# Reading a Nanobody Interface, One Mutation at a Time

The surface this nanobody is modelled to cover is a mix of strand and loop. Greasy and aromatic side chains sit beside threonines, a serine, an asparagine and an arginine, so a binder can find both packing and polar partners here. The target is a carboxyltransferase domain-containing protein from Rhodobacterales. Everything below, structures and outcomes alike, is computed rather than measured, and experiments might disagree.

Target sequence: MQKNERYMTDNFPKMSFVGLDGILVQFSQEICENGNSAALAFRQEIEKKNHPYIIESSNSLTAAYFRIDIKIAAADSILNFFDDVLKEKNWYTSQLPSNRKLFTIPCVFGTDLAPQFEKVIKLAKLSRAQAISEFTRTKTRVMTIGFSPGQPYAGLLSEKWDVPRLAEVSKNVPKSALVCAIRQLIIFSNSTPTGWHHIGQTAFECFNSNRQQPILLNPGDEITFLEINPSELAQIKSNNSDGLGGVKISEIRT

Starting nanobody: DVQLVESGGGLVQAGGSLGLSCAASGTNFIIAILGWYRQAPGKQREMVATSSPDGRTNYADSAKGRFTISRDNAKNTVYLQMNSLKPEDTAVYYCNYLDVDAGLKYPEYWGQGTQVTVSS

Predicted complex (target, then binder):
């Protein structure tokens, strides 16, 4: 078992083939802020160059993925192109891309709708007002979309939110719940069992087939919240066929 | 410390059936994607079947219609029922556990493997 060899980061960024026509450029083994920033910025630069061999691209965690038109170019020439771009600068000090979106999501914090909020803020040593001020004033980056369709994993939160998962798994946390653990936030796309703390409740549906774009969030986007009360959430739910849940989406400019 | 122990492997005649099980300690299956993988000599390990927390299952084309994955979350045990076995099913079969409730990390664990040999 060679677990410690994985934490030797001396070979990043790492470029490799994935499948028949994919190239993965990974900037770190573990999730970290500068590895995520590097991957987002590198993908943006590759797309800006508008190279004809590149059909599509995406980001997840600390990596950028590119699908290549192998009918047009030899693999070695494409790898040389990526390597040349990697050598152009220190990607780990990159500014975040300018064409990301901010999602401001109406959220009820605590109450019977999100029953673990009061316990979590005691663990974080914050008053209710301080905790809500953080969630409504802090923009948290979507690091990946995973597991369930459109489901964001956002972080990292400040260290006060390094709270462990519940020892006893909650069996049925509802769709659109805001949950917190280990310096991270998730908004559930489906009702699910979890060890994460149910701290807020929204009406935002991460996936909704009634929308022209069923999945709205992408890696690199940012999430923040607007505090509402339960009556306001009920009002939003009464006319929520497109699953927007009262969200306001704005562009992030550099 | 997550430990996965496979059992039920052995020698079986072509056309026969065999049931594998994998018992886990130090973990909770209700939040996991569970899987059976296999590796024949000189080949790469390949997926055979997976079971998701929401009850969905997926099978490799070579296993569809012949193999059935099932799980017992209360016993932390996952099963693979293999029917209509063929000599090409001969491999070491591995149990896999993927924690999908661990946030941005997806800790993955493997068992030691159990040998399945199908004679013609």
């Amino acid at each position: 078992m060679q677990k410690n060899e994985r934490y030797m980061t001396d070979n990043f960024p790492k470029m490799s083939f994935v499948g028949l026509d994919g190239i993965l450029v990974q900037f770190s083994q573990e999730i970290c802020e500068n590895g995520n920033s590097a991957a987002l910025a590198f993908r943006q630069e590759i797309e800006k160059k508008n190279h004809p061999y590149i059909i599509e691209s995406s980001n997840s965690l600390t990596a950028a993925y590119f699908r290549i038109d192998i009918k047009i170019a030899a693999a070695d020439s494409i790898l040389n192109f990526f390597d040349d771009v990697l050598k152009e600068k220190n990607w780990y000090t990159s500014q975040l891309p300018s064409n990301r979106k901010l999602f401001t999501i109406p959220c009820v914090f605590g109450t019977d709708l999100a029953p673990q909020f009061e316990k979590v803020i005691k663990l974080a040593k914050l008053s209710r007002a301080q905790a809500i001020s953080e969630f409504t004033r802090t923009k948290t980056r979507v690091m990946t979309i995973g597991f369930s369709p459109g489901q964001p994993y956002a972080g990292l939160l400040s260290e006060k939110w390094d709270v462990p998962r519940l020892a006893e798994v909650s069996k049925n946390v509802p769709k659109s719940a805001l949950v917190c653990a280990i310096r991270q936030l998730i908004i559930f796309s489906n009702s699910t069992p979890t060890g994460w703390h149910h701290i807020g409740q929204t009406a935002f549906e991460c996936f909704n087939s009634n929308r022209q774009q069923p999945i709205l969030l992408n890696p690199g986007d940012e999430i923040t919240f607007l505090e509402i009360n339960p009556s306001e959430l009920a009002q939003i739910k009464s006319n929520n066929s497109d699953g927007l849940g009262g969200v306001k989406i704005s562009e992030i400019r550099t | 410390d997550v430990q996965l122990v496979e059992s039920g492997g052995g020698l079986v005649q072509a056309g026969g059936s065999l049931g594998l099980s994998c018992a886990a300690s130090g973990t909770n299956f209700i939040i996991a994607i569970l899987g059976w993988y296999r590796q024949a000599p000189g080949k790469q390990r390949e997926m055979v079947a997976t079971s998701s927390p929401d009850g969905r299952t997926n099978y490799a084309d070579s296993a569809k219609g012949r193999f059935t994955i099932s799980r017992d979350n209360a016993k932390n045990t996952v099963y693979l029922q293999m029917n209509s076995l063929k000599p090409e099913d001969t491999a070491v079969y591995y149990c896999n556990y993927l924690d999908v409730d661990a946030g941005l990390k997806y800790p993955e664990y493997w068992g030691q493997g159990t040998q399945v040999t199908v004679s013609s």

Residues are numbered sequentially along each chain, not by an antibody scheme. On the target, the aromatic landmarks are Phe147, Phe188 and Trp196, and Arg165 carries positive charge. The starting design has no reliable modelled pose, so its contacts cannot be named. It serves as the first template, and each candidate is compared with the template of its moment.

## 1. p.Gly103Arg

Position 103 lies in CDR3, the longest binding loop. The mutation replaces glycine, which has no side chain, with long, positively charged arginine. What Gly103 touches in the template is unknown.

Carrying p.Gly103Arg, the binder is predicted to bind worse than the template, which stays in place. Arg103 has no reliable pose either, so contacts cannot explain the result.

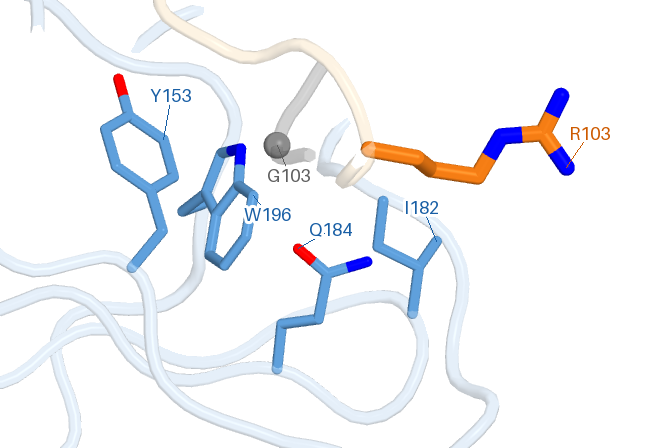
Close-up of p.Gly103Arg, with the old side chain in gray, the new one in orange and target residues Tyr153, Ile182, Gln184 and Trp196 in blue. Here and below, any dashes link polar atoms that lie close in one sampled model; some don't hold up in repeat predictions, and the text doesn't count them.

## 2. p.Asn28Asp with p.Gly103Phe

Asn28, in CDR1, becomes a negatively charged aspartate, while Gly103 becomes a bulky aromatic phenylalanine. The template's contacts at both positions remain unknown.

Together, p.Asn28Asp and p.Gly103Phe appear to impair predicted binding to the target, and the template is kept. With no dependable pose for the candidate, neither mutation can be singled out.

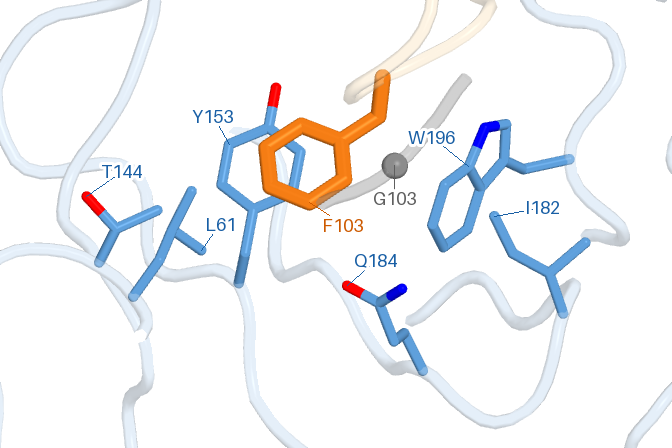
Close-up of p.Gly103Phe near target residues Leu61, Tyr153, Ile182, Gln184 and Trp196.

## 3. p.Val100Arg with p.Lys105Tyr

Both positions are in CDR3. Val100, small and greasy, becomes arginine; Lys105, charged, becomes tyrosine. Their earlier contacts are unknown.

Carrying both mutations, the modelled complex with the target appears more stable than the template, and this candidate becomes the new template. A reliable pose now emerges. Arg100 packs against the target's Phe147, and its side chain hydrogen-bonds to Thr192 and to the backbone of Pro193. Tyr105 only grazes Leu156 and Gln184. Arginine probably helps by combining a long side chain with hydrogen-bonding groups, though the pair was tested together.

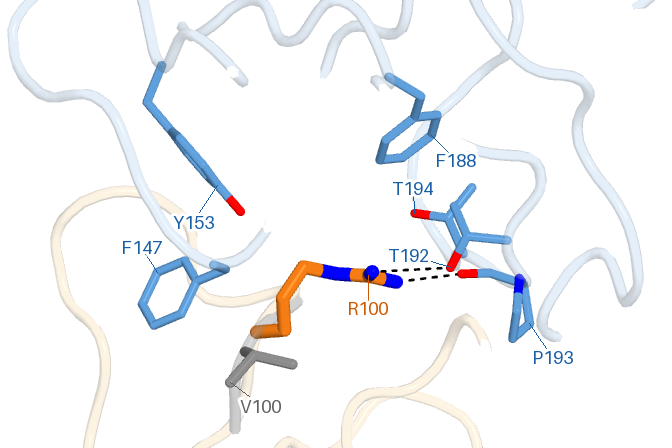
Close-up of p.Val100Arg near target residues Phe147, Thr192, Pro193 and Thr194.

## 4. p.Ser52Tyr with p.Leu104Ile

Ser52, in CDR2, makes slight contact with the target's Phe147. Leu104, in CDR3, packs against Ile31, Met143, Tyr153 and Gln184, and its backbone hydrogen-bonds to Gln184.

Per the model, p.Ser52Tyr and p.Leu104Ile together probably boost affinity for the target, and the candidate becomes the template. Tyr52 now packs against Phe147, plausibly because an aromatic ring offers more surface than serine. Ile104 keeps its backbone bond and trades Met143 for Leu61. Elsewhere, the binder's Asp54 loses a hydrogen bond to Ser148. The separate shares of the two mutations are unknown.

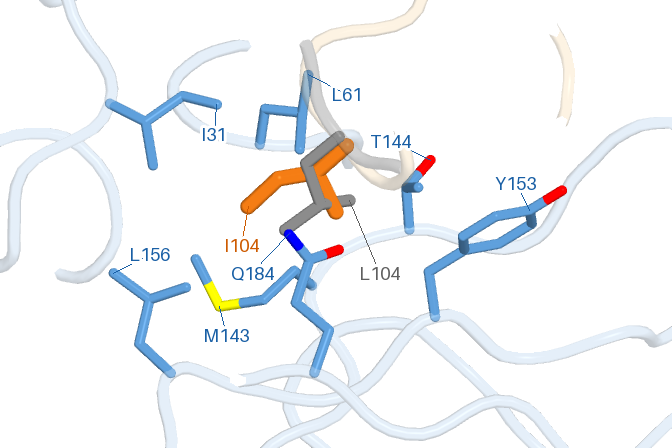
Close-up of p.Leu104Ile near target residues Ile31, Leu61, Met143, Tyr153 and Gln184.

## 5. p.Ile31Val

Ile31 of the binder, in CDR1, packs against the target's Val169 and Thr194. Valine is also greasy, but one carbon smaller.

When p.Ile31Val is introduced into the template, predicted binding to the target improves, and the candidate is carried forward. Val31 packs against the same two residues, so the listed contacts do not explain the gain.

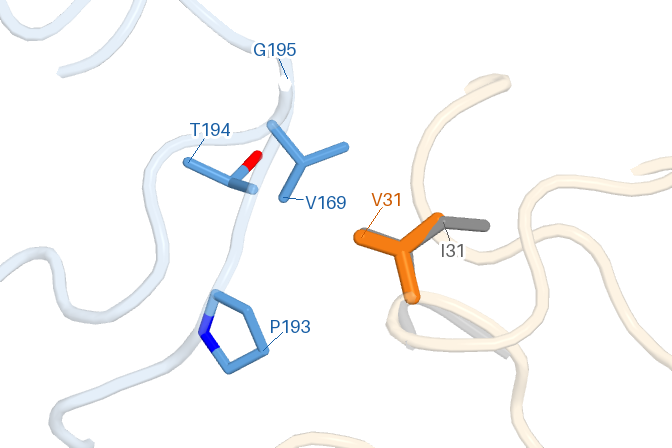
Close-up of p.Ile31Val near target residues Val169, Pro193, Thr194 and Gly195.

## 6. p.Asp101Trp

Asp101, in CDR3, is richly connected. Its backbone hydrogen-bonds to the target's Arg165 and Trp196; its side chain hydrogen-bonds to Thr194 and to the backbone of Gly195, and packs against Thr194 and Trp196.

Once the p.Asp101Trp candidate is considered, binding to the target is expected to decrease sharply relative to the template, which remains. No reliable pose survives. Tryptophan is far larger than aspartate and lacks its negative charge, which likely makes it a poor substitute in this polar network.

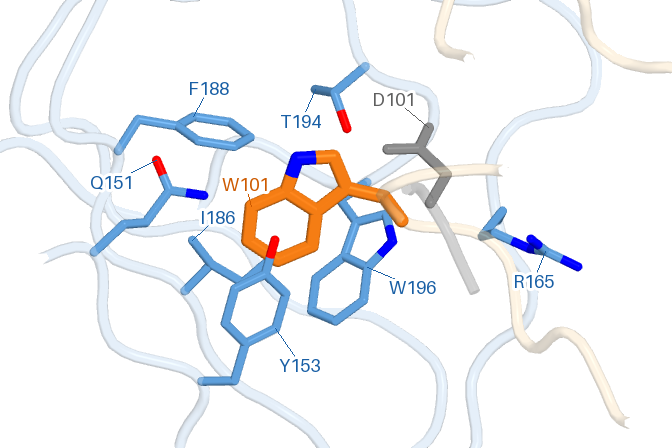
Close-up of p.Asp101Trp, laid onto the template's pose, near target residues Tyr153, Arg165, Thr194 and Trp196.

## 7. p.Asn28Tyr with p.Ile104Val

Asn28 barely meets the target's Val169. Ile104 packs against Ile31, Leu61, Tyr153 and Gln184, with its backbone bond to Gln184.

Carrying both mutations, the binder is predicted to bind much worse than the template, which stays. Yet Tyr28 gains contacts: it packs against Arg165, Val169 and Gly195, and its side chain hydrogen-bonds to the backbone of Leu166. Val104 keeps all the contacts of Ile104, and Asp101 gains a salt bridge with Arg165. The binder's Ile30 and Pro53 stop packing against Pro193, and Val31 leaves Thr194. Perhaps the bulk of Tyr28 disturbs its neighbors; new contacts do not guarantee a better interface.

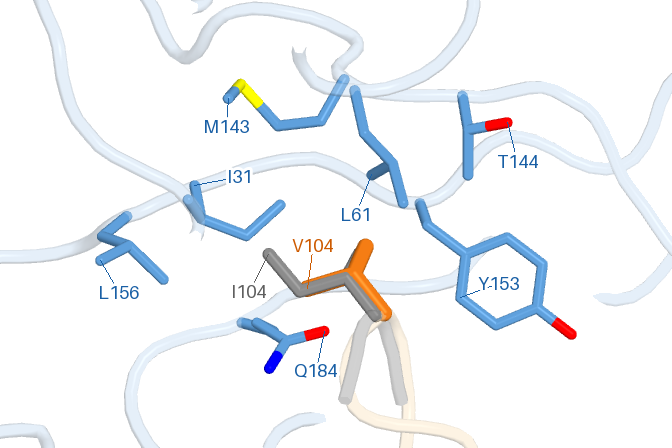
Close-up of p.Ile104Val near target residues Ile31, Leu61, Tyr153 and Gln184.

## 8. p.Asp101Glu with p.Ile104Thr

Asp101 still holds its network around Arg165, Thr194, Gly195 and Trp196, and Ile104 still packs in its largely greasy pocket. Glutamate keeps the charge but is longer; threonine is more polar than isoleucine.

Together, p.Asp101Glu and p.Ile104Thr appear to impair predicted binding, and the template is retained. The pose shifts. Glu101 keeps most of the network but loses the backbone bond to Trp196. Thr104 merely brushes the target's Glu30, Ile31 and Leu61, and loses its bond to Gln184, while the binder's Tyr106 gains packing against Leu61. Threonine's polarity may suit the pocket poorly, but the pairing leaves this open.

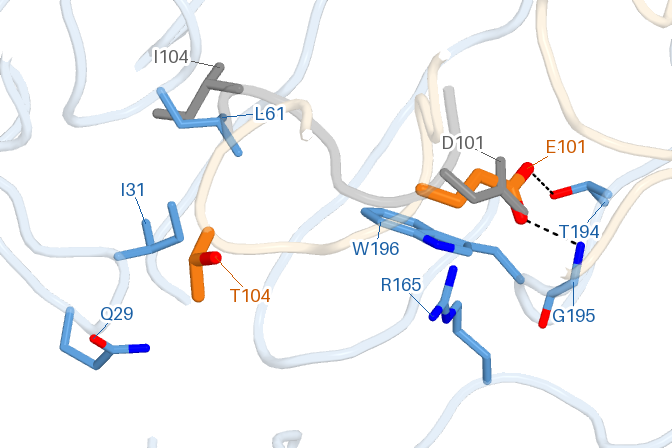
Close-up of p.Asp101Glu and p.Ile104Thr, with the template's binder laid onto the new pose, near target residues Ile31, Leu61, Arg165, Thr194 and Trp196.

## 9. p.Gly103Ala

With a reliable pose in hand, Gly103 is seen lightly touching the target's Tyr153, Ile182, Gln184 and Trp196. Alanine adds a single methyl group.

Carrying p.Gly103Ala, the modelled complex appears far less stable than the template, which is kept. Ala103 packs against Ile182, but neighboring Ile104 loses its packing on Tyr153 and its backbone bond to Gln184. Even a methyl group may be too large here, which would also fit the poorer predictions for arginine and phenylalanine.

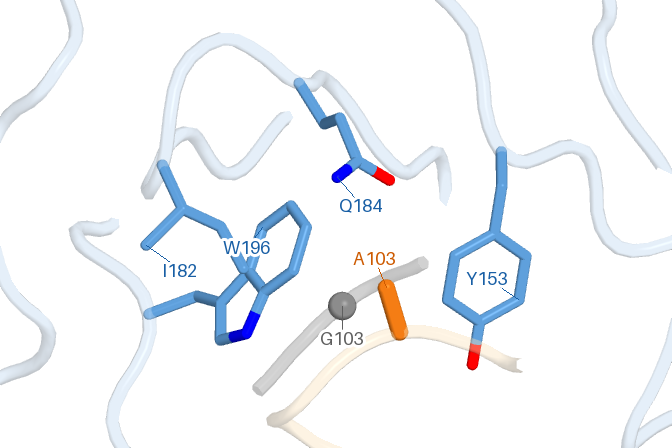
Close-up of p.Gly103Ala near target residues Tyr153, Ile182, Gln184 and Trp196.

## 10. p.Val31Tyr

Val31 packs against the target's Val169 and Thr194. Tyrosine is much larger and brings a polar hydroxyl.

Per the model, p.Val31Tyr probably lowers affinity for the target by a wide margin, so the template stands. Tyr31 packs against Arg165 and Gly195, and its side chain hydrogen-bonds to the backbone of Leu166. But the pose shifts: Ile30 loses Val169 and Pro193, and the binder's Ile33 loses Phe147. Tyrosine's size is the likely problem.

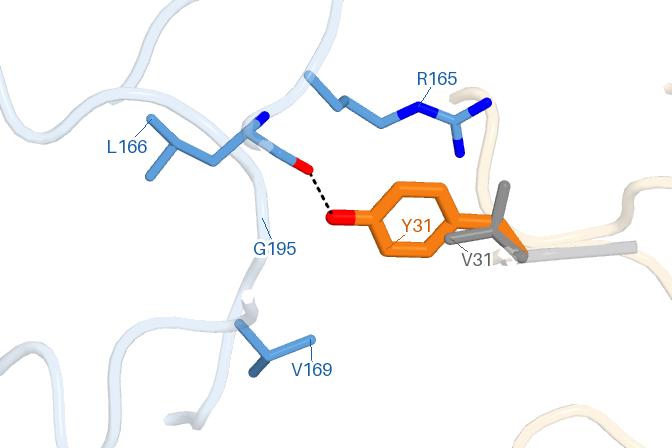
Close-up of p.Val31Tyr, with the template's binder laid onto the new pose, near target residues Arg165, Leu166, Val169 and Gly195.

## 11. p.Leu98Gly

Leu98, at the start of CDR3, packs against the target's Phe147. Glycine removes that side chain entirely.

When p.Leu98Gly is introduced into the template, predicted binding to the target improves, and the candidate becomes the template. Gly98 makes no steady contact with the target, so the gain comes despite lost packing, and the contacts do not explain it.

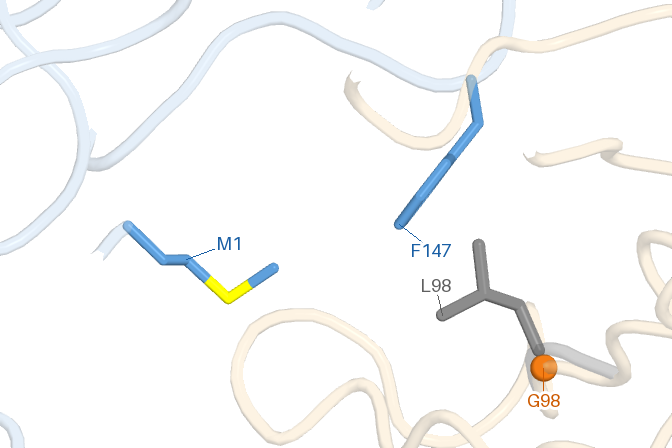
Close-up of p.Leu98Gly near target residues Met1 and Phe147.

## 12. p.Ile30Phe with p.Arg100Tyr

Ile30, in CDR1, packs against the target's Val169 and Pro193. Arg100 packs against Phe147 and hydrogen-bonds to Thr192 and the backbone of Pro193. Both would become aromatic.

Once this double candidate is considered, binding to the target is expected to decrease greatly relative to the template, which remains. No reliable pose is left to read. Tyrosine lacks arginine's charge and reach, a possible reason, but phenylalanine at 30 may share the blame.

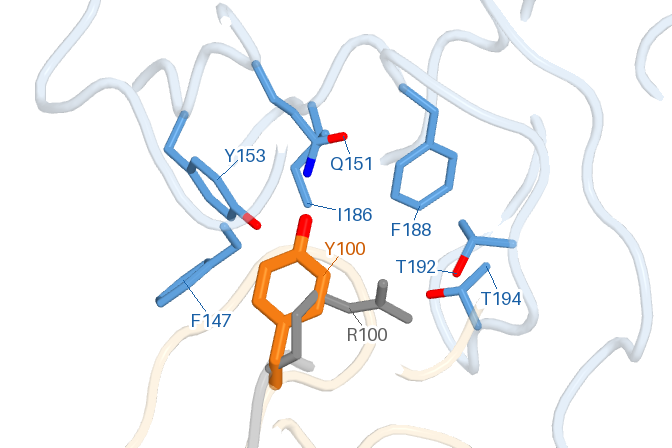
Close-up of p.Arg100Tyr, laid onto the template's pose, near target residues Phe147, Tyr153, Phe188, Thr192 and Thr194.

## 13. p.Asp99Leu with p.Asp101Glu

Asp99, in CDR3, forms a salt bridge with the target's Arg165. Asp101 keeps its network nearby. Leucine is uncharged; glutamate is a longer acid.

Carrying both mutations, the binder is predicted to bind far worse than the template, which stays. The pose is no longer reliable. Leucine cannot form a salt bridge with Arg165, which probably contributes, though the effect of p.Asp101Glu is not separated.

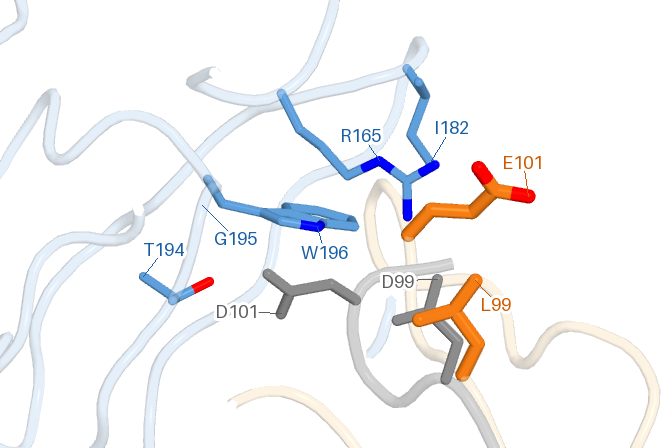
Close-up of p.Asp99Leu and p.Asp101Glu, laid onto the template's pose, near target residues Arg165, Thr194, Gly195 and Trp196.

## 14. p.Arg100Thr with p.Ala102Gly

Arg100 holds Phe147, Thr192 and Pro193 as before. Ala102, also in CDR3, lightly touches the target's Arg165, Ile182 and Gln184.

Together, p.Arg100Thr and p.Ala102Gly appear to impair predicted binding severely, and the template is kept. Thr100 barely reaches Phe147 and Tyr153, with no hydrogen bonds. Gly102 makes similarly light contacts, exchanging Gln184 for Trp196. Ile30 loses Val169, Pro53 loses Pro193, and Asp54 loses its bond to Asn190. Threonine is probably too short to replace arginine.

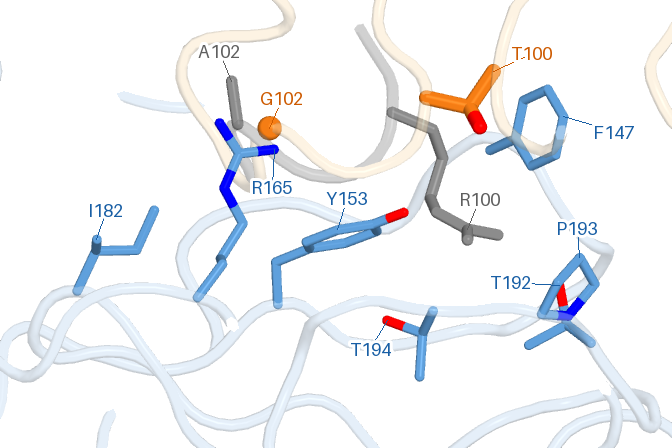
Close-up of p.Arg100Thr and p.Ala102Gly near target residues Phe147, Tyr153, Arg165, Thr192 and Pro193.

## 15. p.Arg100Val with p.Tyr105Val

Arg100 has the same three partners, and Tyr105 now packs against the target's Ile31. Both would become valine.

Carrying the two mutations, the modelled complex appears far less stable than the template, which remains. Val100 still packs against Phe147, and Val105 against Ile31. Asp54 gains a bond to Ser148 and Asp101 a salt bridge with Arg165, though Asp101 no longer packs against Trp196. Valine's side chain cannot hydrogen-bond, so the lost bonds to Thr192 and Pro193 are a likely reason.

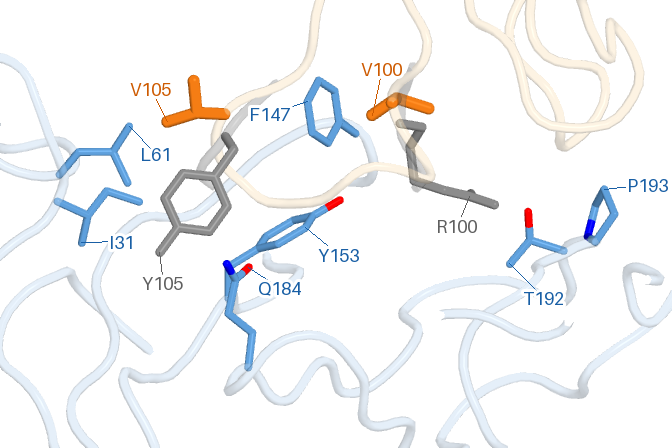
Close-up of p.Arg100Val and p.Tyr105Val near target residues Ile31, Phe147, Gln184, Thr192 and Pro193.

## 16. p.Tyr52Ile with p.Ile104Leu

Tyr52 now touches the target's Phe147 only lightly. Ile104 packs against Ile31, Leu61, Tyr153 and Gln184.

Per the model, p.Tyr52Ile and p.Ile104Leu together probably lower affinity for the target, and the template is unchanged. Ile52 lightly touches Phe147 and Ser148. Leu104 keeps its backbone bond to Gln184 but swaps Ile31 and Leu61 for Met143. The binder's Arg56 also loses a hydrogen bond to the backbone of Phe147. The different shape of leucine may fit the pocket less well, but position 52 changed too.

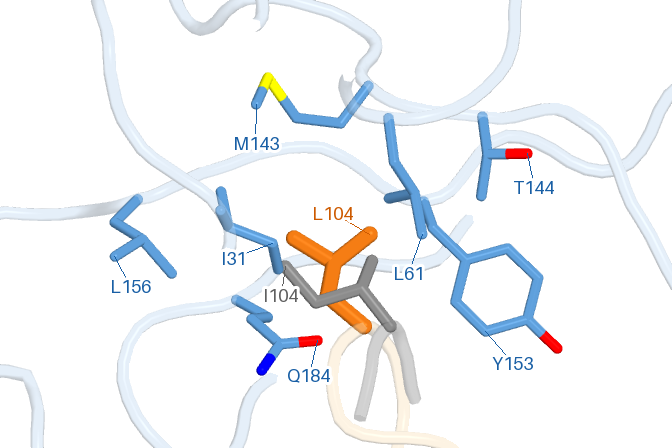
Close-up of p.Ile104Leu near target residues Ile31, Leu61, Met143, Tyr153 and Gln184.

## The best design

The best design overall is the candidate from section 11, predicted to bind far better than the starting nanobody. It carries p.Ile31Val, p.Ser52Tyr, p.Leu98Gly, p.Val100Arg, p.Leu104Ile and p.Lys105Tyr.

Best design: DVQLVESGGGLVQAGGSLGLSCAASGTNFIVAILGWYRQAPGKQREMVATSYPDGRTNYADSAKGRFTISRDNAKNTVYLQMNSLKPEDTAVYYCNYGDRDAGIYYPEYWGQGTQVTVSS

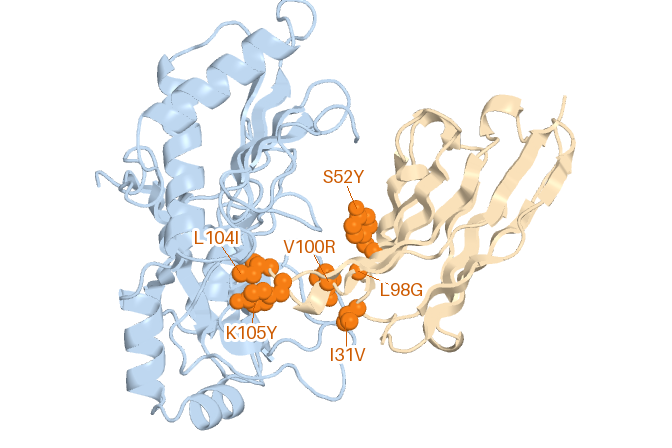
The whole complex, with the target in pale blue, the binder in pale orange and the side chains that differ from the start as orange spheres.

## What this target wants from a binder

The predictions favor a CDR3 that carries most of the interface. At 100, they favor arginine, which both packs against Phe147 and hydrogen-bonds to Thr192 and Pro193. Tyrosine, threonine and valine all fare much worse there, though always alongside another mutation. At 101, aspartate is preferred: tryptophan alone is strongly disfavored, and glutamate does poorly in two pairs. Aspartate at 99 offers a salt bridge to Arg165, and its only replacement, leucine, was tested in a pair.

Position 103 favors glycine; even alanine alone is costly. Position 104 favors a greasy side chain, with isoleucine the best tried, but valine, threonine and leucine were never tested alone against it. At 98, glycine is favored over leucine for reasons the contacts do not show.

In CDR1, position 31 favors small, greasy valine over isoleucine and especially over tyrosine. Ile30 and Ile33 add packing, while large or charged replacements at 28 did poorly in pairs. In CDR2, Asp54 and Arg56 supply polar contacts near Asn190, Ser148 and Phe147, and tyrosine at 52 is favored only as part of a pair.

Above all, the predictions advise against bulk at 31 and 103, against losing the acids at 99 and 101, and against judging a mutation by its own new contacts while its neighbors lose theirs.